Target, a bacterial sulfotransferase family protein: MLKINRGKNKIFCIGRNKTGTTSLEQALKEFGYKLGNQKEAELLIKYYKDYNWKPIIRYCKKYEAFQDVPFSWPYTWLILHQHFPNAKFILTYREEEAWYKSLTSFHSKLFADGNRIPNKEDLQNAMYRYKGFMWEANRVNYKTPENDPYNKTLLITHYKRHNEDILHYFKGSQDFLALDISQPNSYHQLCEFLEKKPLHETFPHLNKTNS

Starting design, a 63-residue minibinder: LEEKKKELREMISEVLKEAEEFAKKHGIKSEEALDRAFEKLREALWEGSVELIKEIVEELRRE

Modelled complex:
């Protein structure tokens, strides 16, 4: 019984960042799922760097819905499926050029004053979570040259590879949803997948402007 | 169909476990061994070949 119910109430959002995960997270919160803790999850990077999955899996047992670090990162989705075979998995995605522009614009504003794409030194000196966290995250996540951490060809290749591997792996699964949040019916697709009555016409944060 | 999905998951778990044991046996970092195992698994999964996954396990055990 317990073996066949592993992950039954877990929802893993495994899309790359900048694909609408904030809107998805808010919807999951409104449906009453126990969300992961962002700070706690980001500090799991020290285990992810060594592929030490046990503490990460232990973290997952405390919560029900997960997104971003380290769930959007390479291979985590495959490990999670082995440990939580009855979980639901959601791949948020967008067109790769739009994804690259969104990612680099966002990181430019945060780590390079909006004037340029961040370099190695910018990421090493950034004070996010702790000094150097963003450099570490870049290294484990994108596998780009150190002197060109946002190399467009490599980032888009890795982005497409991530999405394509997941789509292929979960093909035909009833416990998997690929979701383009920008589409008009995406909120209702989510609701149908989760077997939840819609609370809104669209995602709660589609008009998001956090000024 | 569910039987084949279960077999696939078990074989994937076996590869990952054997890669960690390989790293321990040879005194290399677990992430190094697992990176290589992930790349081989990716290729096998795209080919849809349980046989390729079994070969990965056998190679790790022999060496």
């Amino acid at each position: 019984m317990l073996k066949i119910n592993r992950g039954k109430n877990k929802i893993f959002c495994i899309g790359r960042n900048k694909t609408g995960t904030t809107s998805l997270e808010q919807a999951l919160k409104e449906f009453g799922y126990k969300l992961g803790n962002q700070k706690e999850a980001e500090l799991l990077i020290k285990y992810y760097k060594d592929y030490n999955w046990k503490p990460i899996i232990r973290y997952c047992k405390k919560y029900e819905a997960f997104q971003d670090v380290p769930f959007s990162w390479p291979y985590t989705w495959l490990i999670l499926h082995q440990h939580f075979p009855n979980a639901k998995f959601i791949l948020t995605y967008r067109e790769e050029e739009a994804w690259y522009k969104s990612l680099t614009s966002f990181h430019s504003k945060l780590f390079a004053d909006g004037n340029r794409i961040p370099n190695k030194e910018d990421l090493q000196n950034a004070m996010y979570r702790y000094k150097g966290f963003m450099w570490e995250a870049n290294r484990v996540n994108y596998k780009t040259p150190e002197n060109d951490p946002y190399n467009k060809t490599l980032l888009i290749t890795h982005y497409k590879r991530h999405n394509e591997d997941i789509l292929h792996y979960f093909k035909g699964s009833q416990d998997f949803l690929a979701l383009d949040i920008s589409q008009p019916n995406s909120y209702h697709q989510l609701c149908e997948f989760l077997e939840k009555k819609p609370l809104h016409e669209t995602f709660p944060h589609l008009n998001k402007t956090n000024s | 169909l569910e039987e084949k999905k279960k077999e696939l998951r078990e074989m994937i778990s076996e590869v990952l476990k054997e890669a960690e044991e390989f790293a321990k046996k040879h005194g290399i970092k677990s992430e190094e061994a697992l990176d290589r195992a992930f790349e081989k698994l990716r290729e096998a999964l795209w080919e849809g070949s349980v046989e390729l996954i079994k070969e990965i396990v056998e190679e790790l055990r022999r060496e």

The site was a largely helical surface of the target, combining aromatic and aliphatic residues (Y51, W53, Y75, L78, I79) with polar and charged ones (D50, N52, Q82, R161, D165, H168). The binder's first helix laid R9 against target H81 and P85, and I12 against L78 and Q82. Its second helix ran from E31, near target D50, through F38, among the hydrophobic residues, to R42 and W46, both touching target D165.

Every structure and outcome here was computed, and no affinity was measured. Each mutant was compared with the parent sequence, meaning the best design up to that point.

F38L was predicted to bind worse and was not kept. F38, on the second helix, had rested against target Y51, W53, Y75, L78 and I79, whereas the mutant could not be placed reliably on the target. Leucine is hydrophobic too, but probably lacks the broad, flat face needed to span these residues.

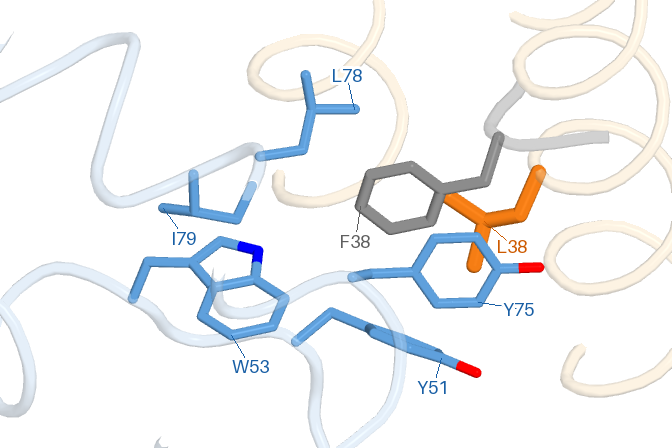
F38L with target Y51, W53, Y75, L78 and I79, showing the old side chain in gray, the new one in orange and the target in blue. In every panel, a dashed line is a polar contact in that particular model; the text goes by what most predictions agree on, which may be fewer bonds.

A23R was predicted to improve binding and became the parent sequence. Alanine had made no lasting contact from the first helix, while arginine reached target D50 and N52 and hydrogen bonded to N52. A long, positive hydrogen bond donor plausibly suits this polar, acidic spot. Elsewhere, binder L16 gained contact with target Q82 and binder E20 formed a salt bridge with target K54, although binder R9 and E31 lost some packing.

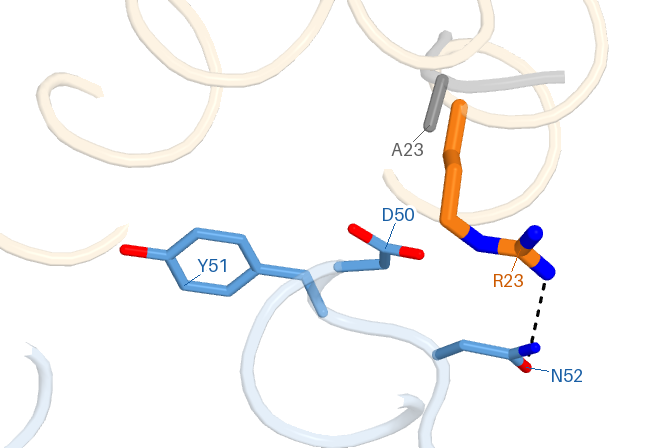
A23R near target D50, Y51 and N52, with the old binder laid onto the new pose.

R23S+E39R+L41M was predicted to bind far worse, and no dependable complex emerged. In the parent sequence, R23 had hydrogen bonded to target N52, E39 had engaged target Y75 and R161, and L41 had leaned on target L78. Serine is probably too short to reach N52, and arginine at 39 would replace attraction to R161 with repulsion, but the blame could not be divided.

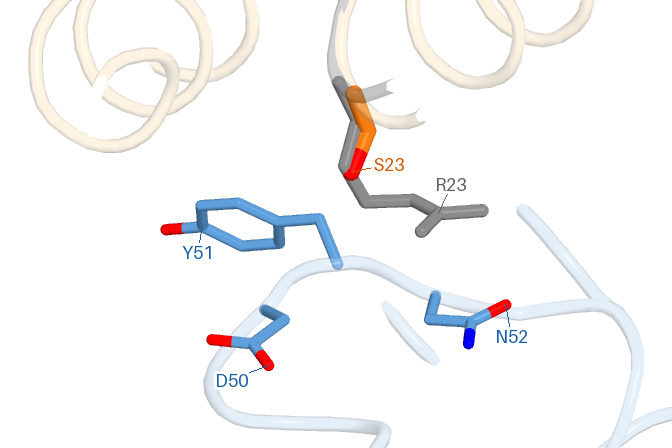
R23S beside target D50, Y51 and N52.

F38I was predicted to be severely damaging. Phenylalanine's contacts with target Y51, W53, Y75 and I79 gave way to an uncertain pose. Together with the leucine result, this suggested that hydrophobicity alone was not enough here and that the ring mattered.

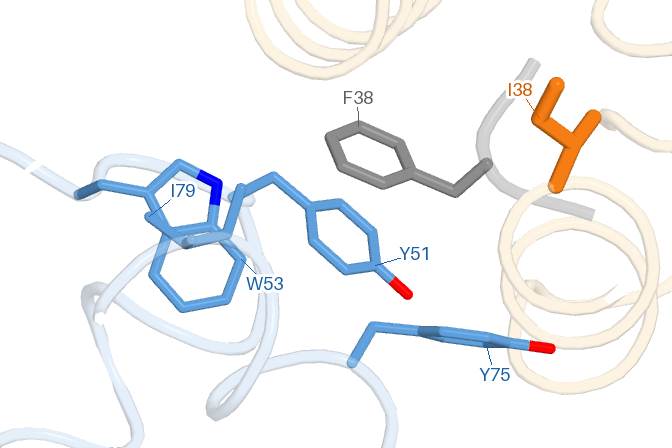
F38I among target Y51, W53, Y75 and I79.

S13R+L16M+R42E was predicted to bind much more weakly, again without a trustworthy pose. S13 had only grazed target Q82, L16 had sat against target I79 and Q82, and R42 had formed a salt bridge with target D165 despite lying near the positive R161. Glutamate at 42 might be repelled by D165, though either first-helix replacement could also have contributed.

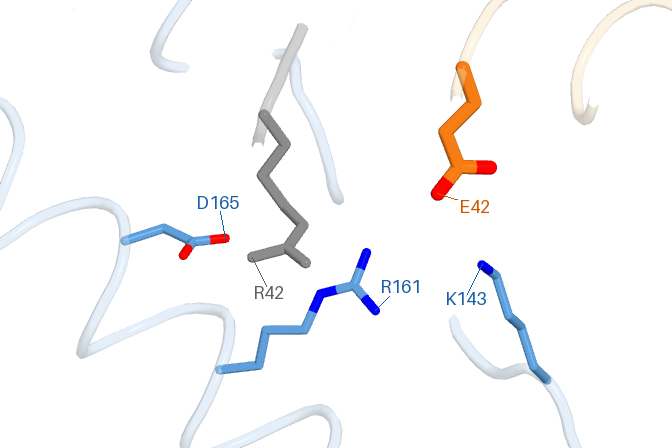
R42E near target K143, R161 and D165, with the mutant laid onto the earlier design's pose.

E31L was predicted to be advantageous and was carried forward. The glutamate, early in the second helix, had been only brushing target Y51. Leucine settled against target D50, while binder R23 gave up its own packing there. The likely benefit was a neutral contact surface in place of a negative charge near an aspartate.

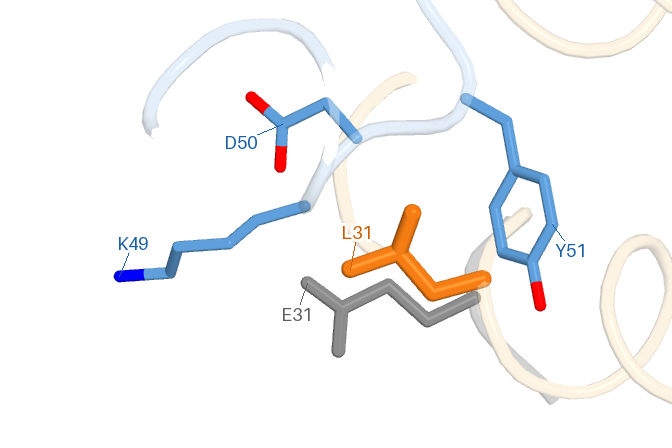
E31L beside target K49, D50 and Y51.

S13G was predicted to leave binding about the same, so the parent sequence stayed. Serine and glycine both made only glancing contact with target Q82, suggesting that the hydroxyl contributed little. Binder F38 lost its contact with target W53 at no evident cost.

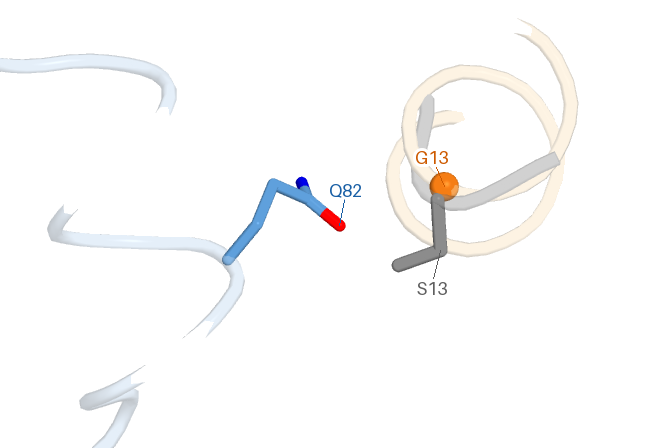
S13G next to target Q82.

K24R+E39F+R42H was predicted to impair binding greatly. Position 24 remained a positive charge near target K54. F39 touched target K143 but could not keep glutamate's hydrogen bond to Y75, and H42 lay against target Y75 without arginine's salt bridge to D165. Binder W46 also lost packing on that aspartate. The combined loss of polar contacts was a plausible cause, though no replacement was isolated.

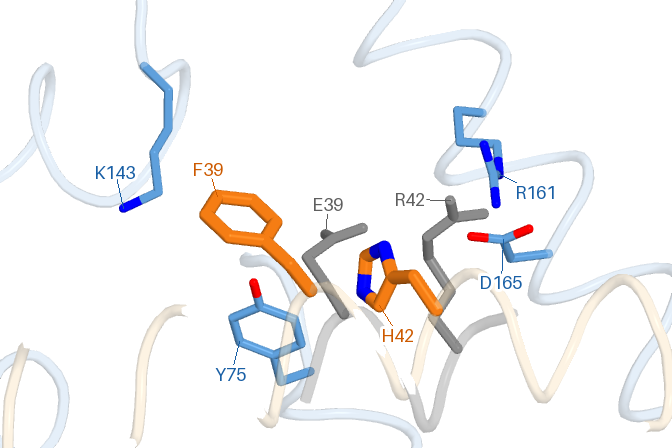
R42H and E39F with target Y75, K143, R161 and D165.

L16Y+R23L+W46D was predicted to bind far more weakly and could not be positioned with confidence. It altered widely separated contacts: L16 on target I79 and Q82, R23 on N52, and W46 on E164, D165 and H168. Tyrosine may have been too bulky, leucine has no side-chain hydrogen bond donor, and aspartate would bring negative charge to an acidic patch. Any of these could have been responsible.

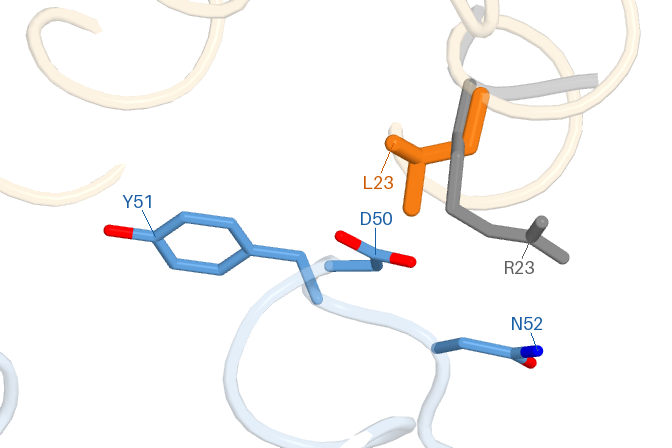
R23L near target D50, Y51 and N52, with the mutant laid onto the earlier design's pose.

F38Y was predicted to be tolerated, with no clear gain, and was not adopted at this point. Tyrosine stayed against target Y51 and Y75 and hydrogen bonded to W53, but lost phenylalanine's packing on W53 and I79. A backbone hydrogen bond between binder W46 and target H168 also disappeared. Keeping the ring apparently preserved what leucine and isoleucine could not.

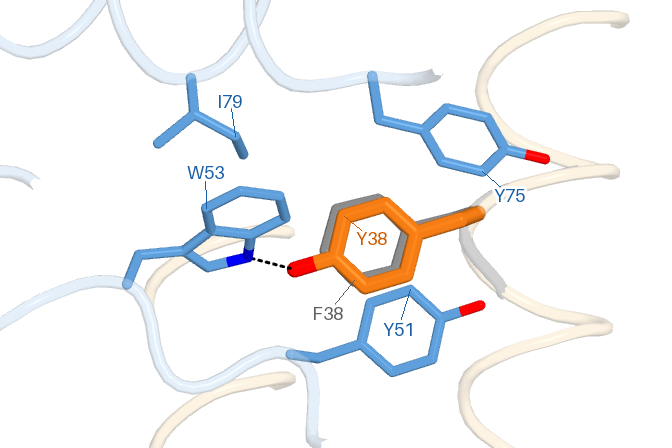
F38Y among target Y51, W53, Y75 and I79.

R9F+I28K+F38Y was predicted to bind more tightly and became the new parent sequence. R9 had touched only target H81, whereas F9 spread across H81, Q82 and P85, surfaces that suit a flat ring. Binder positions 9 and 13 both gained backbone hydrogen bonds with target Q82. I28 had made no steady contact, but K28 formed a salt bridge with target D50. Y38 again hydrogen bonded to target W53, and binder D35 lost a salt bridge to target K143. Since F38Y alone had been neutral, the gain probably involved one or both of the other replacements.

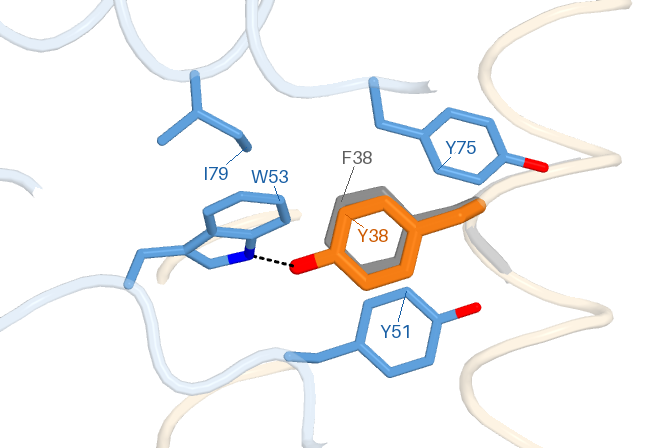
F38Y with target Y51, W53, Y75 and I79.

F9L+L31A+R42V was predicted to bind about as well as the parent sequence and was not kept. The smaller L9 and A31 only skimmed the target, and binder K28 lost its hold on target D50. V42 gave up the salt bridge to target D165 and the proximity to positive R161, packing instead on Y75, W77 and D165. Binder D35 gained polar contacts with target Y75 and K143. Gains may have offset losses, and arginine at 42 was evidently dispensable in this combination.

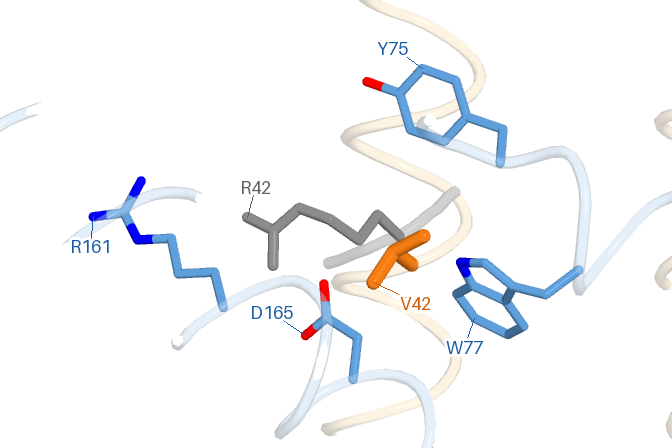
R42V with target Y75, W77, R161 and D165.

K28R was predicted to make little difference, so lysine stayed. Arginine kept the salt bridge to target D50, though not lysine's packing against it. Either positive side chain seemed to serve.

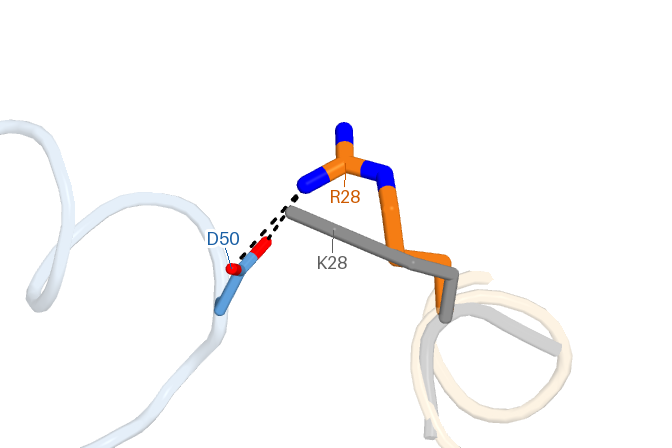
K28R beside target D50.

L1S+S30G+W46F was predicted to bind better, and all three replacements were carried forward. Positions 1 and 30 had no steady target contact before or after. F46 kept tryptophan's packing on target E164 and H168, lost its contacts with D165 and gained a backbone hydrogen bond to H168. Binder I12 now reached target Y169 and binder Y38 packed on W53, while binder K5 and K28 lost some contact. The smaller ring may have let the helices seat better, but indirect effects of the other replacements could not be excluded.

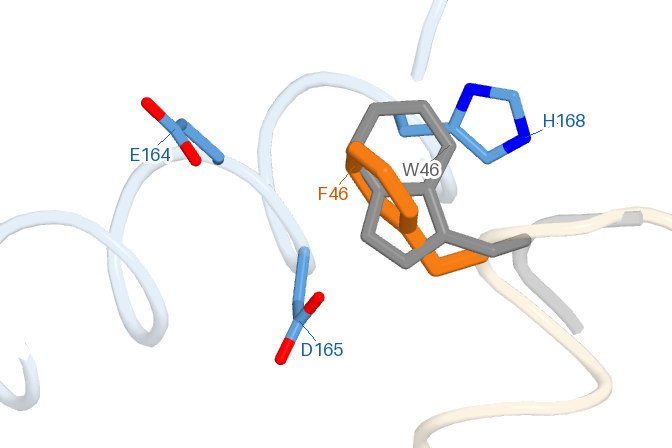
W46F with target E164, D165 and H168.

F9K+M11E+S13G was predicted to have little effect on binding and was set aside. K9 made only light contact with target H81 and Q82, positions 9 and 13 lost their backbone hydrogen bonds with Q82, and position 11 stayed out of the interface. Binder K5 regained a hydrogen bond to the backbone of target K171, while binder I12 left Y169. The contacts did not clearly explain why losing the ring cost so little.

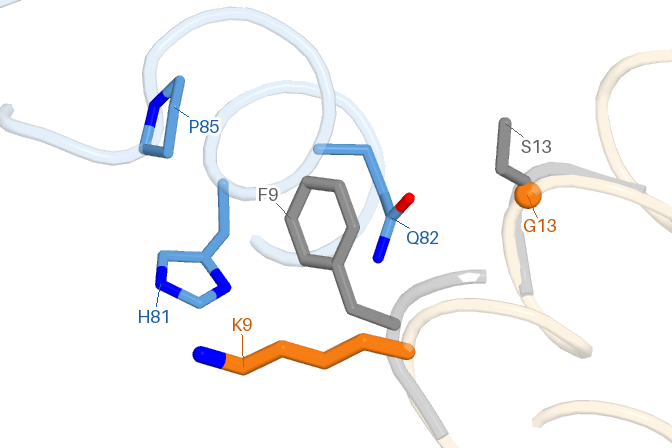
F9K and S13G near target H81, Q82 and P85.

L34V+D35N+E39W was predicted to bind more weakly. V34 and N35 retained the contacts with target Y51, and N35 added a hydrogen bond to Y75. W39 exchanged glutamate's hydrogen bond to target Y75 for packing on Y75 and H158. Binder E43 gained a salt bridge to target R161, but binder R23 lost its hydrogen bond to N52. The lost hydrogen bonds may have mattered, though the mixed changes offered no clear explanation.

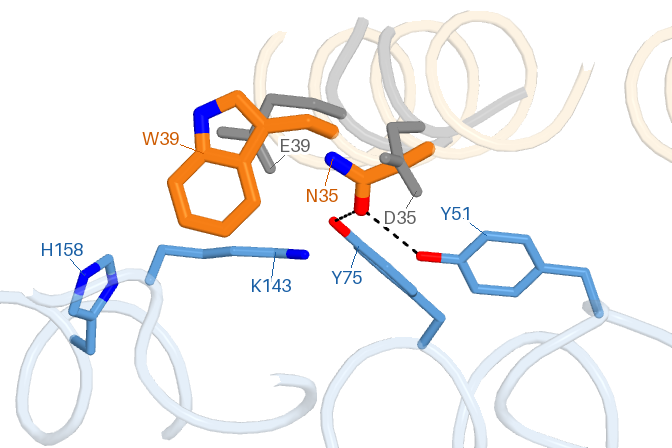
D35N and E39W with target Y51, Y75, K143 and H158.

S13Q was predicted to be tolerated without improving binding, and serine was retained. In place of serine's backbone hydrogen bond, glutamine packed against target Q82 and hydrogen bonded to both its side chain and backbone. Meanwhile, binder F9 lost its hydrogen bond to Q82 and binder I12 lost target Y169, so the new contacts may simply have displaced old ones.

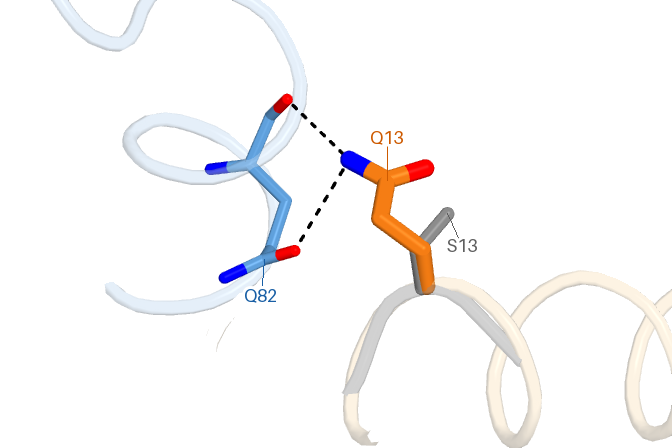
S13Q next to target Q82.

L45Y was predicted to bind much worse. Leucine had rested on target L78, whereas tyrosine lay against target Y75 and D165 and hydrogen bonded to the aspartate. The binder shifted, losing the contact of I12 with target Y169, the hydrogen bond of S13 with Q82 and the salt bridge of R42 with D165. The larger side chain probably did not fit the space that leucine had filled.

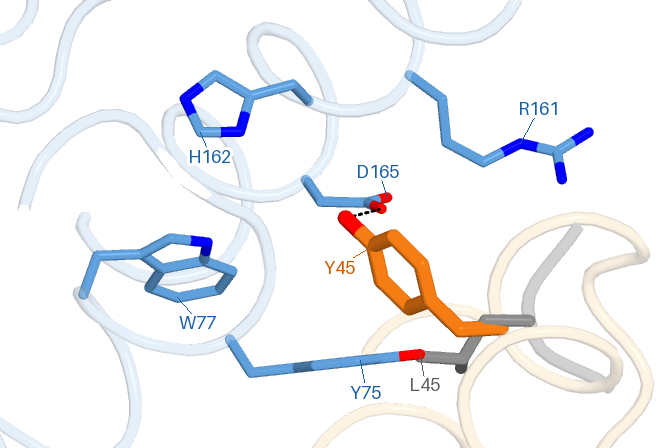
L45Y near target Y75, W77, R161, H162 and D165, with the old binder laid onto the new pose.

The best design overall carried L1S+R9F+A23R+I28K+S30G+E31L+F38Y+W46F. It had a confidently modelled interface and was predicted to bind far better than the starting design.

Final sequence: SEEKKKELFEMISEVLKEAEEFRKKHGKKGLEALDRAYEKLREALFEGSVELIKEIVEELRRE

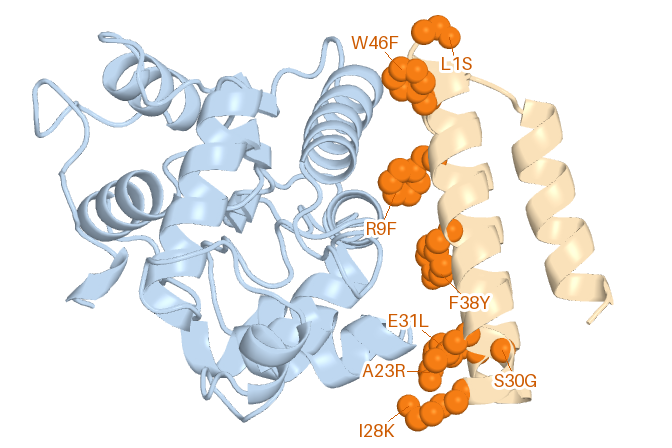
The whole final complex, with the target in pale blue, the binder in pale orange and the side chains that differ from the start as orange spheres.

For this target, the predictions favored an aromatic ring at binder position 38, phenylalanine or tyrosine, against target Y51, W53 and Y75. Aliphatic side chains surrounded it, with binder I12, L41 and L45 on target L78, L16 on I79 and L34 on Y51. Around target D50 and N52, single replacements supported arginine at binder position 23 and leucine over glutamate at 31, while lysine and arginine served equally at 28.

The evidence elsewhere was less direct. Phenylalanine at binder position 46, against target E164 and H168, and at 9, against H81 and P85, entered only in combinations. Binder positions 9, 13 and 42 accepted quite different side chains in some mutants. Every mutant that replaced binder E39, the hydrogen bond partner of target Y75, was predicted to bind worse, though each had other replacements too.

The predictions argued most clearly against leucine or isoleucine at binder position 38 and tyrosine at 45. More tentatively, they favored keeping negative charge away from the target's acidic patches, at D50 and at E164 and D165.